User: The target is the chemotaxis protein CheX from Desulfosarcina, and the design is a minibinder.

Target sequence: MDKNLLLEAMKASISEVLETMFFMPVDFGPTDEKSAESIATINPVAARLEFSGSEKGCFHLQVPEALARNISADFMGIDPTRLTRDDVTGTVNEMINMLAGNTLSHYDPTVAFDLSVPEKVPAEKQPPERTGASAMVRLHIQTLDNRMLLAVTFRE

Starting binder sequence: MSRELSEEDEFGWRFLQLFARILPQRKNRDNSRLFKAFEYRIKGFSREVIERFKEYLERLVKYRKSPDIEALRKIISALEKALAKR

Computed backbone of the complex, before any changes:
Amino acid sequence: MDKNLLLEAMKASISEVLETMFFMPVDFGPTDEKSAESIATINPVAARLEFSGSEKGCFHLQVPEALARNISADFMGIDPTRLTRDDVTGTVNEMINMLAGNTLSHYDPTVAFDLSVPEKVPAEKQPPERTGASAMVRLHIQTLDNRMLLAVTFRE
Amino acid sequence: MSRELSEEDEFGWRFLQLFARILPQRKNRDNSRLFKAFEYRIKGFSREVIERFKEYLERLVKYRKSPDIEALRKIISALEKALAKR
């Protein structure tokens, strides 16, 4: 896999989906560890999604709960006081579907990848550390006053 | 005859294009939640942008320019529903 091409595909995909589908302009945060962790997600809603085709791997998405609730209410047109947990997790699942599909389209537009059904993941089950696993790419996504994480792993 | 779209209509067009690209990638899915959100979002789009995009999708279906014609037909149906409410 081409890490630089993947990173650019992720940035393009994330900007397009979040700005167009969710009216959320984003930037990509600083690379230093202290800055990234100081805006750490509080009680994140997490999802994962597997893909297959000419290559296979997994996407991981983490969204702060407060942000996920706001996105869900706006995206679905639901009164925020009436949101259920299923609404919120369903919205994050839709987000990872859109981000994964769009990223793979940017990364290799000649391949039709198959995407699994997203599944909810507890935040403490984050993507494995990169000890021996060289195909993981992590991208911190900065919103106005929040931060999300999208990570991608490829497997042979 | 091509007319320039307003800034709001250009945004609506980009939204519809992205949705039409993403939906075929969602095989073996219950897309009911996604379509509820879609129908809510397009309420604010002009009749012109909805009609023009529906015509665009109809041409893609007619000439088999998509790997997932059934996904496009579902989008067309949702656009027809939105137009009927106006």

Reply: Every structure and change in binding discussed here is a computed prediction, with no laboratory measurement behind it.

User: What does phenylalanine in place of the binder's Leu18 do?

Reply: Predicted binding is improved, and this design becomes the template for further substitutions. Leu18, in the first helix, lies against the target's Glu16, Val17, Thr20 and Met21. Phenylalanine keeps these contacts and also reaches the target's Asn102, so the larger ring probably fills the site better.

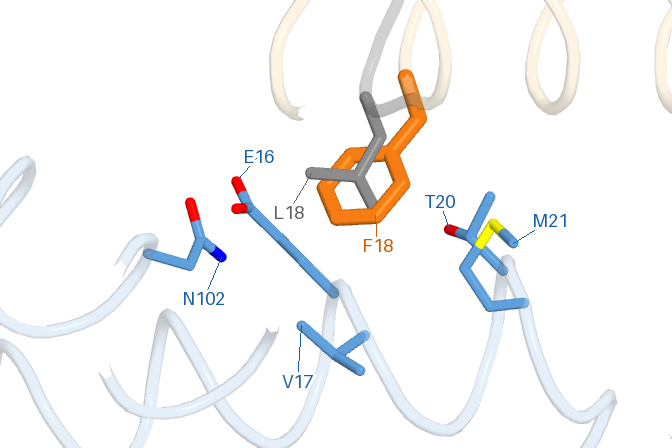
Phenylalanine in place of Leu18 beside the target's Glu16, Val17, Thr20, Met21 and Asn102, with the old side chain gray, the new one orange and target residues blue. The close-ups each come from a single predicted structure, whose polar contacts are dashed; the discussion ignores those that don't recur across predictions.

User: How about tyrosine in place of Arg26, with phenylalanine in place of Leu34?

Reply: The pair ranks far lower. In the template, Arg26 in the first helix rests on the target's Asn97, and Leu34 in the second grazes its Met21, Phe75, Glu94 and Met98. The variant has no reliably predicted binding position, so contacts cannot show which substitution is responsible.

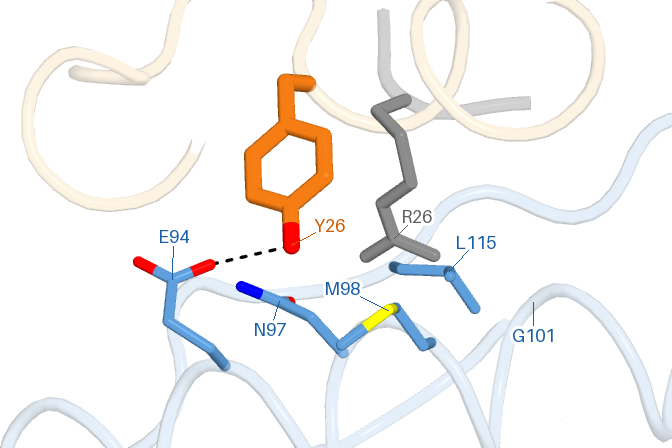
Tyrosine in place of Arg26, near the target's Glu94, Asn97 and Met98.

User: And threonine in place of Leu34, with tryptophan in place of Ala37?

Reply: Predicted affinity falls sharply, and the binder's placement becomes uncertain. Ala37, also in the second helix, sits against the target's Phe75. Tryptophan may be too bulky there, or threonine too small and polar to replace leucine.

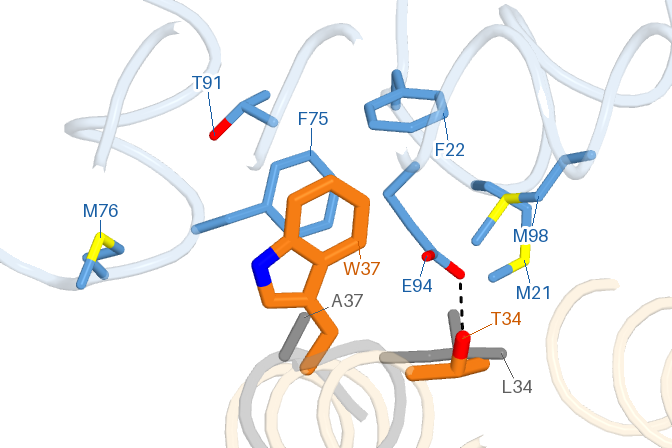
Threonine in place of Leu34 and tryptophan in place of Ala37, near the target's Phe75, Met76 and Met98.

User: What happens with glutamine in place of Arg29?

Reply: Predicted affinity rises, and the substitution joins the template. From the loop between the first two helices, Arg29 hydrogen-bonds to the backbone of the target's Leu115 and Ser116. Glutamine bonds to the target's Asn97 instead, while the binder's Gln25 regains contact with the target's Gly101. A shorter, neutral side chain may let this region sit more comfortably.

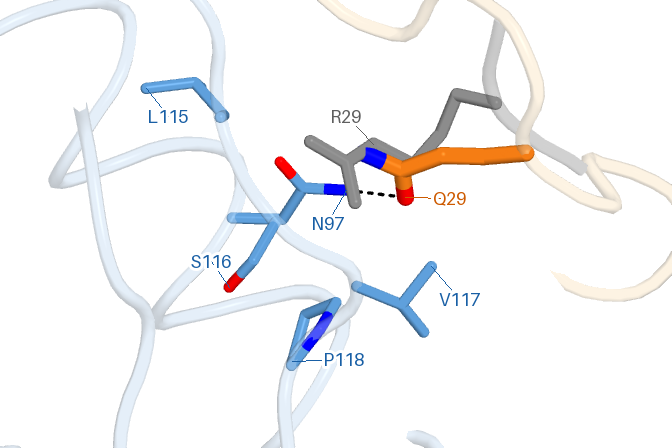
Glutamine in place of Arg29, near the target's Asn97, Leu115 and Ser116.

User: Take aspartate in place of Phe15 and leucine in place of Ala37.

Reply: Predicted binding is greatly reduced, with no dependable arrangement of the complex. Phe15, in the first helix, covers the target's Thr20 and Met21. Aspartate would bring a charge to that largely nonpolar patch, and leucine could crowd the target's Phe75. Either might account for the loss.

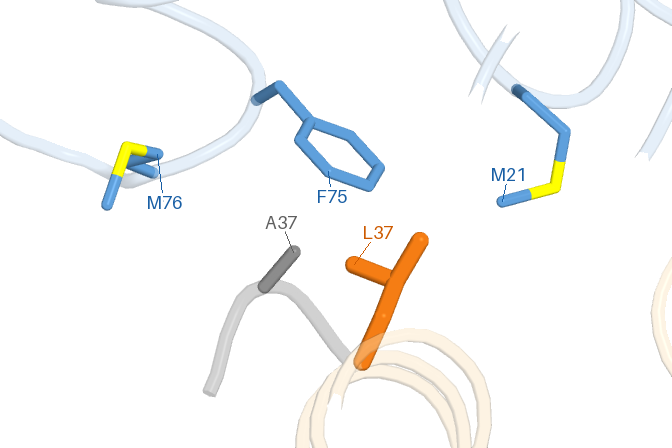
Leucine in place of Ala37, near the target's Met21, Phe75 and Met76.

User: What about asparagine in place of Phe15 and tyrosine in place of Phe18?

Reply: This design ranks far below the template. Asn15 trades packing on the target's Thr20 and Met21 for a hydrogen bond to the Thr20 backbone. Tyr18 touches the target's Met21 and Met98 but loses Glu16, Val17, Thr20 and Asn102. Both substitutions add polarity, which seems a poor exchange for the original packing.

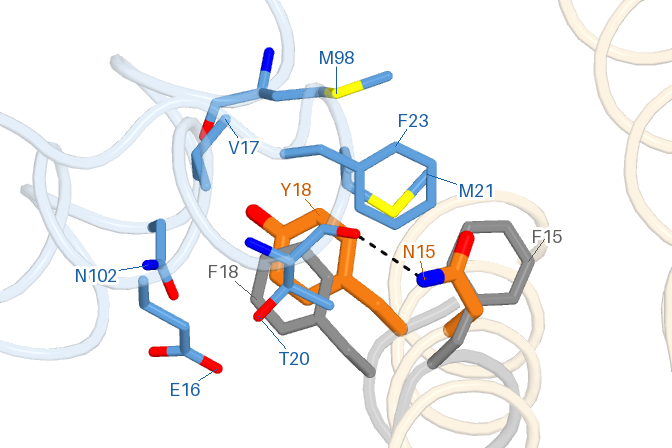
Asparagine in place of Phe15 and tyrosine in place of Phe18, around the target's Thr20, Met21 and Met98.

User: And glutamate in place of Leu34, on its own?

Reply: Predicted affinity drops steeply, and no convincing complex emerges. Leucine only brushes the target's Phe75, Glu94 and Met98, yet this position clearly matters. A negative charge may be unwelcome between nonpolar side chains and the acidic Glu94.

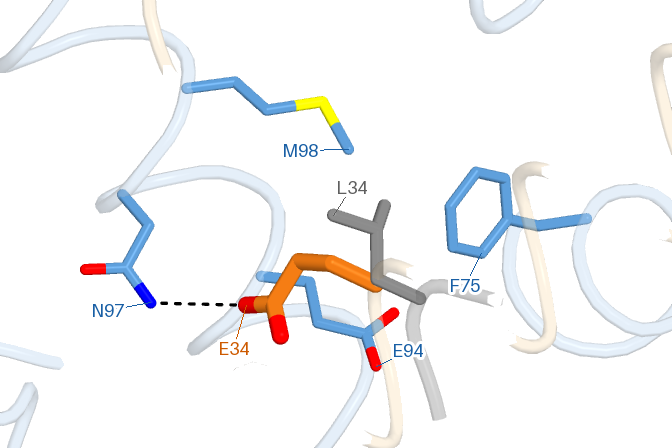
Glutamate in place of Leu34, near the target's Phe75, Glu94 and Met98.

User: How does phenylalanine in place of Leu34 fare with glutamate in place of Tyr40?

Reply: It ranks much lower, without a trustworthy binding position. Tyr40, in the second helix, lays its ring over the target's Met76 and Gly77. Glutamate would remove that flat surface, but the extra bulk at binder position 34 could also be the cause.

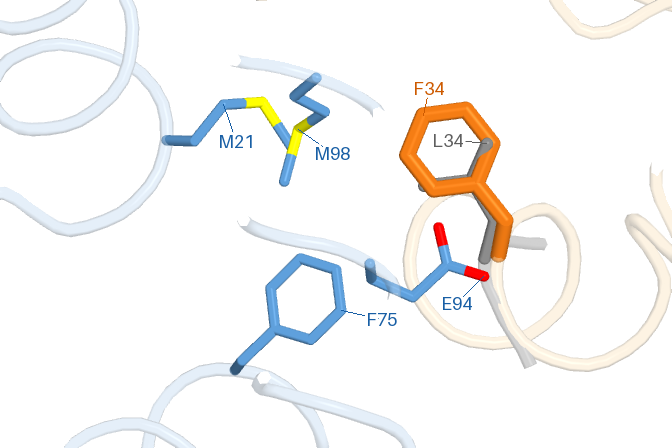
Phenylalanine in place of Leu34, near the target's Met21, Phe75, Glu94 and Met98.

User: What of methionine in place of Phe18 and histidine in place of Tyr40?

Reply: Predicted binding is strongly reduced. Met18 retains the target's Glu16 and Val17 but lets go of Thr20, Met21 and Asn102. His40 keeps the target's Gly77 and loses Met76. Packing thins at both sites, and new contacts from the binder's Phe11 and Arg21 apparently cannot compensate.

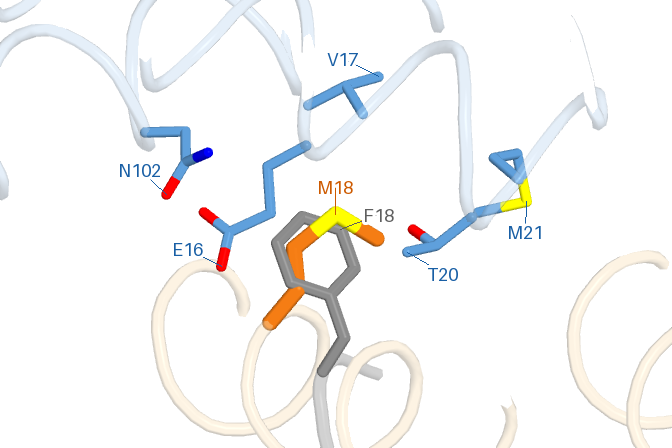
Methionine in place of Phe18, near the target's Glu16, Val17, Thr20 and Met21.

User: Now consider lysine in place of Arg14 and aspartate in place of Ala37.

Reply: Predicted affinity falls a long way, leaving the binder's position unresolved. Arg14, in the first helix, only skims the target's Thr20, and lysine preserves its charge. Aspartate against the target's nonpolar Phe75 is the likelier problem, though it is not tried alone.

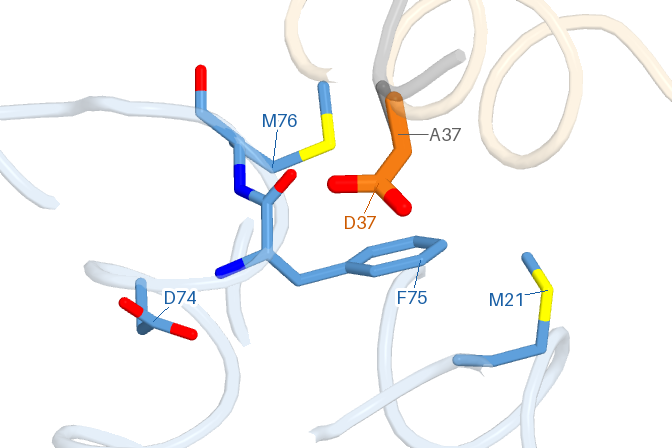
Aspartate in place of Ala37, overlaid on the template's pose near the target's Asp74, Phe75 and Met76.

User: And phenylalanine in place of Leu34, with isoleucine in place of Tyr40?

Reply: The ranking is far lower, and the complex is again uncertain. Isoleucine is nonpolar but may not cover the target's Met76 and Gly77 as a ring does. Phe34 has now accompanied several large losses, which makes it suspect, although it always comes with another substitution.

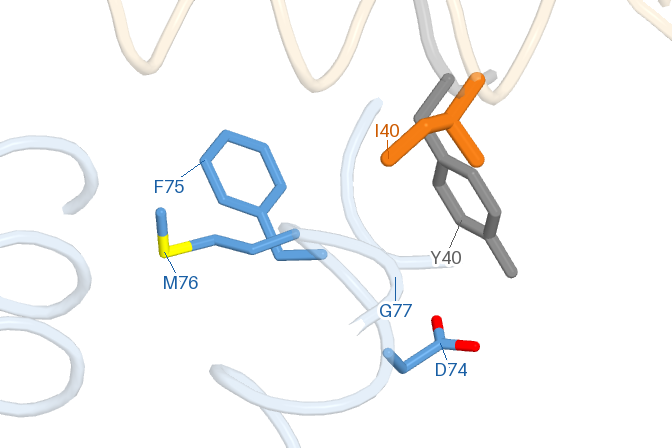
Isoleucine in place of Tyr40, near the target's Met76 and Gly77.

User: What about lysine in place of both Phe11 and Arg21?

Reply: This design ranks higher and becomes the template. Both positions are in the first helix. Phe11 leans on the target's Phe23, whereas Lys11 makes no lasting contact. Lys21 keeps the salt bridge to the target's Glu16 but drops the hydrogen bond to Asn102. Elsewhere, the binder's Lys36 meets the target's Met76, and its Arg41 bonds to the target's Asp74 backbone. These shifts do not clearly explain the gain.

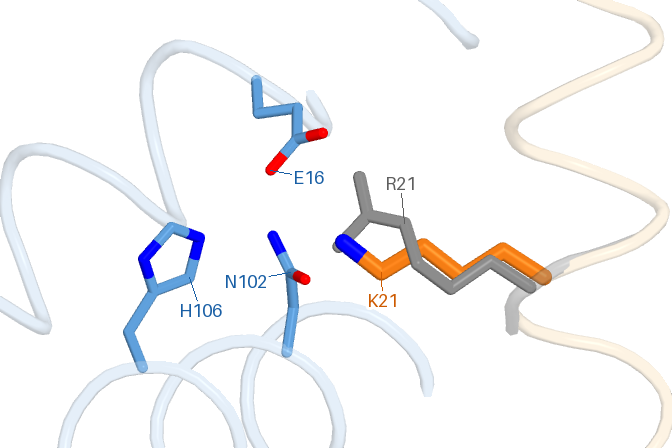
Lysine in place of Arg21, near the target's Glu16, Asn102 and His106.

User: Does anything change with serine in place of Met1 and alanine in place of Lys85?

Reply: Predicted binding is essentially unchanged, so the template stays. These residues sit at the ends of the binder chain, and neither has steady contact with the target before or after.

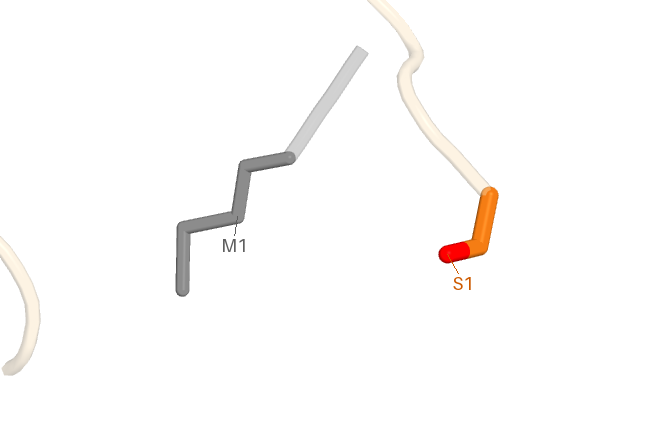
Serine in place of Met1, with the old binder overlaid on the new pose and no target residue close enough to draw.

User: How about glutamine in place of Phe15?

Reply: Predicted affinity falls heavily. In this template, Phe15 rests on the target's Met21. Glutamine touches the target's Thr20, Met21 and Phe23 and hydrogen-bonds to the Thr20 backbone, while the binder's Phe18 loses its contact there. Despite its wider reach, a polar amide probably cannot replace a ring's hydrophobic burial.

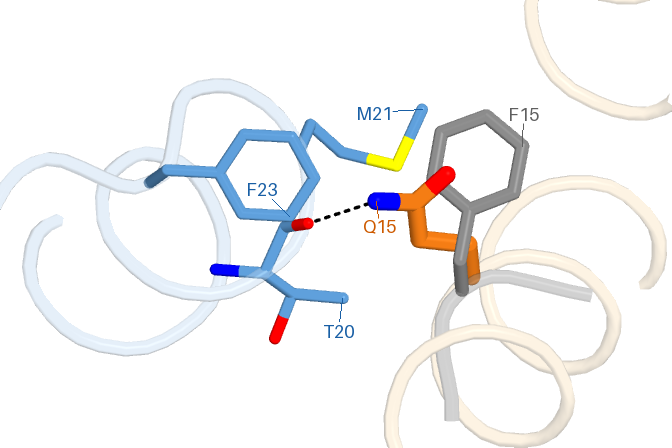
Glutamine in place of Phe15, beside the target's Thr20, Met21 and Phe23.

User: And histidine in place of Gly12, with lysine in place of Arg41?

Reply: The pair ranks about level with the template and is not kept. Position 12, in the first helix, has no steady target contact either way. In the second helix, Lys41 preserves arginine's salt bridge to the target's Asp74 and its contact with Phe23, adds Phe75, and loses the backbone hydrogen bond. Either positive side chain seems to serve.

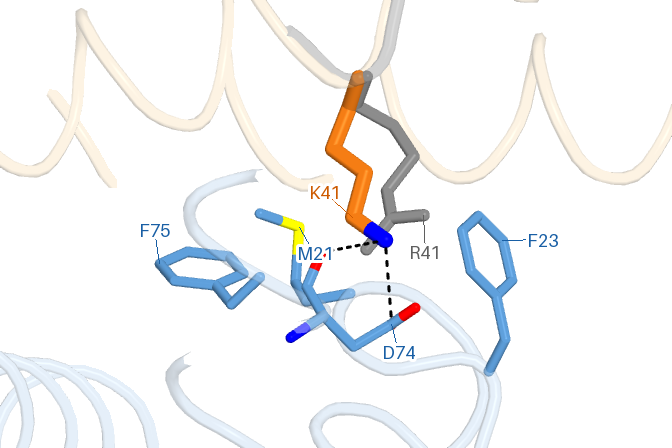
Lysine in place of Arg41, near the target's Phe23, Asp74 and Phe75.

User: What does glutamine in place of Lys36 do?

Reply: Predicted affinity holds roughly steady, and the template keeps lysine. Both side chains touch the target's Met76 from the second helix, so the charge appears unimportant here.

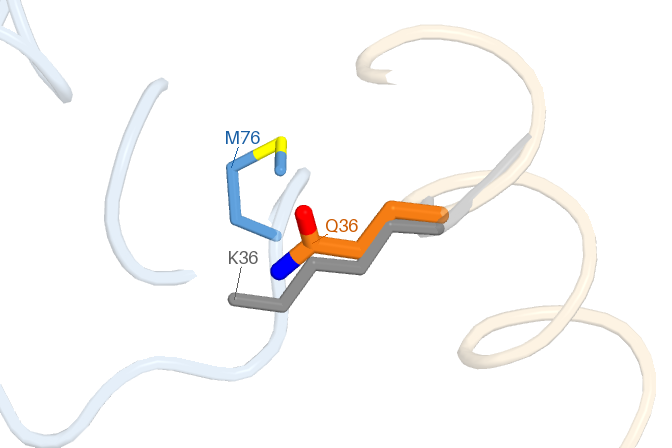
Glutamine in place of Lys36, beside the target's Met76.

User: And valine in place of Phe15?

Reply: Predicted binding is reduced, though less than with glutamine. Valine touches the target's Thr20 but no longer reaches Met21. Together, these results suggest that the position needs both nonpolar character and size.

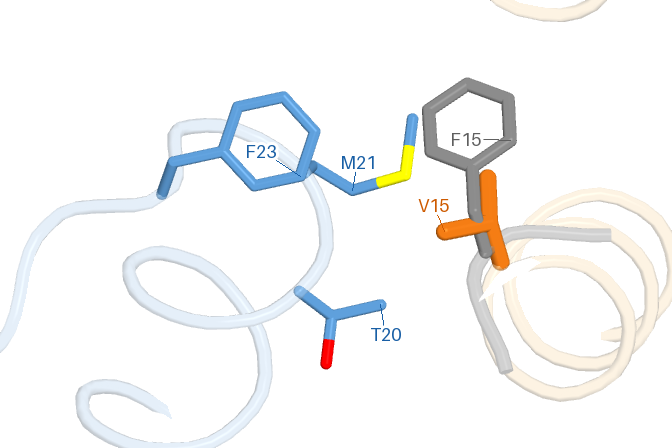
Valine in place of Phe15, near the target's Thr20, Met21 and Phe23.

User: What about tryptophan in place of Arg26, with lysine in place of Arg41?

Reply: Predicted affinity rises, and both substitutions are kept. Trp26 gives up arginine's salt bridge with the target's Glu94 and spreads across Glu94, Asn97 and Met98. Lys41 keeps the salt bridge to the target's Asp74 and touches Phe75 rather than Phe23. The binder's Leu34 backbone gains a hydrogen bond to the target's Glu94, while its Gln29 loses the one to Asn97. Since Lys41 appeared in a neutral round earlier, tryptophan's broad ring is the likelier source of the gain, though it is not isolated.

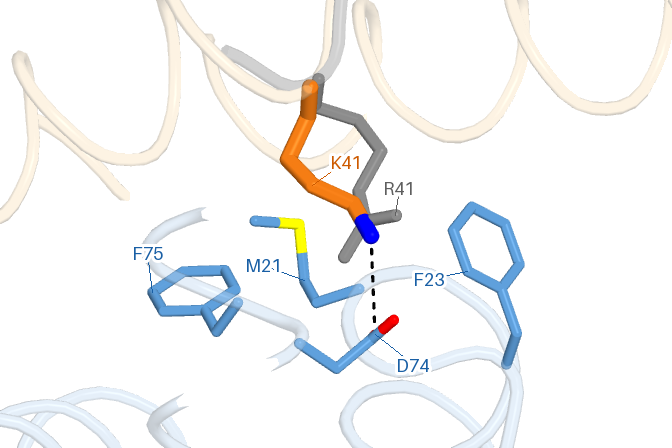
Lysine in place of Arg41, near the target's Met21, Phe23, Asp74 and Phe75.

User: Which design is best overall, and what does this target want?

Reply: The last template, carrying Lys11, Phe18, Lys21, Trp26, Gln29 and Lys41, ranks far above the start and has a confidently predicted interface.

Final binder sequence: MSRELSEEDEKGWRFLQFFAKILPQWKNQDNSRLFKAFEYKIKGFSREVIERFKEYLERLVKYRKSPDIEALRKIISALEKALAKR

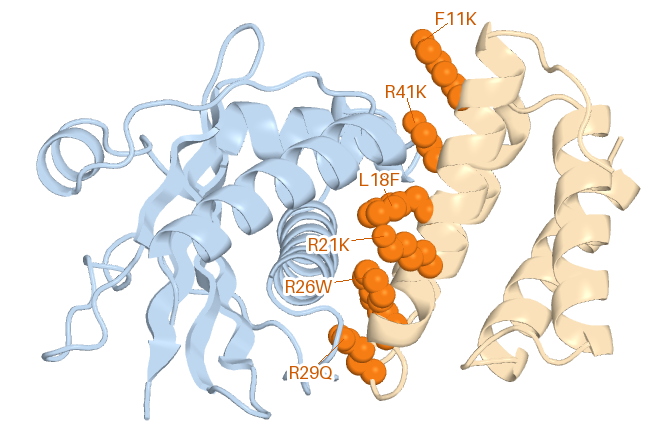
The final complex, with the target pale blue, the binder pale orange and side chains that differ from the start shown as orange spheres.

The predictions favor large nonpolar side chains along the binder's first helix: Phe15 on the target's Met21, Phe18 across its Glu16, Val17, Thr20, Met21 and Asn102, and probably Trp26 over its Glu94, Asn97 and Met98. The binder's Ile22 and Gln25, never varied, add packing on the target's Met98 and Gly101. In the loop, neutral Gln29 is preferred to arginine.

In the second helix, the predictions favor keeping Leu34, a small Ala37 against the target's Phe75, and aromatic Tyr40 over its Met76 and Gly77, although positions 37 and 40 change only alongside other substitutions. Positive side chains at binder positions 33 and 41 pair with the target's Asp87 and Asp74, respectively.

The predictions argue against polar or smaller residues at binder position 15 and a negative charge at 34. More tentatively, they discourage replacing Phe18 or Tyr40, adding bulk at 34, or putting anything large or charged at 37.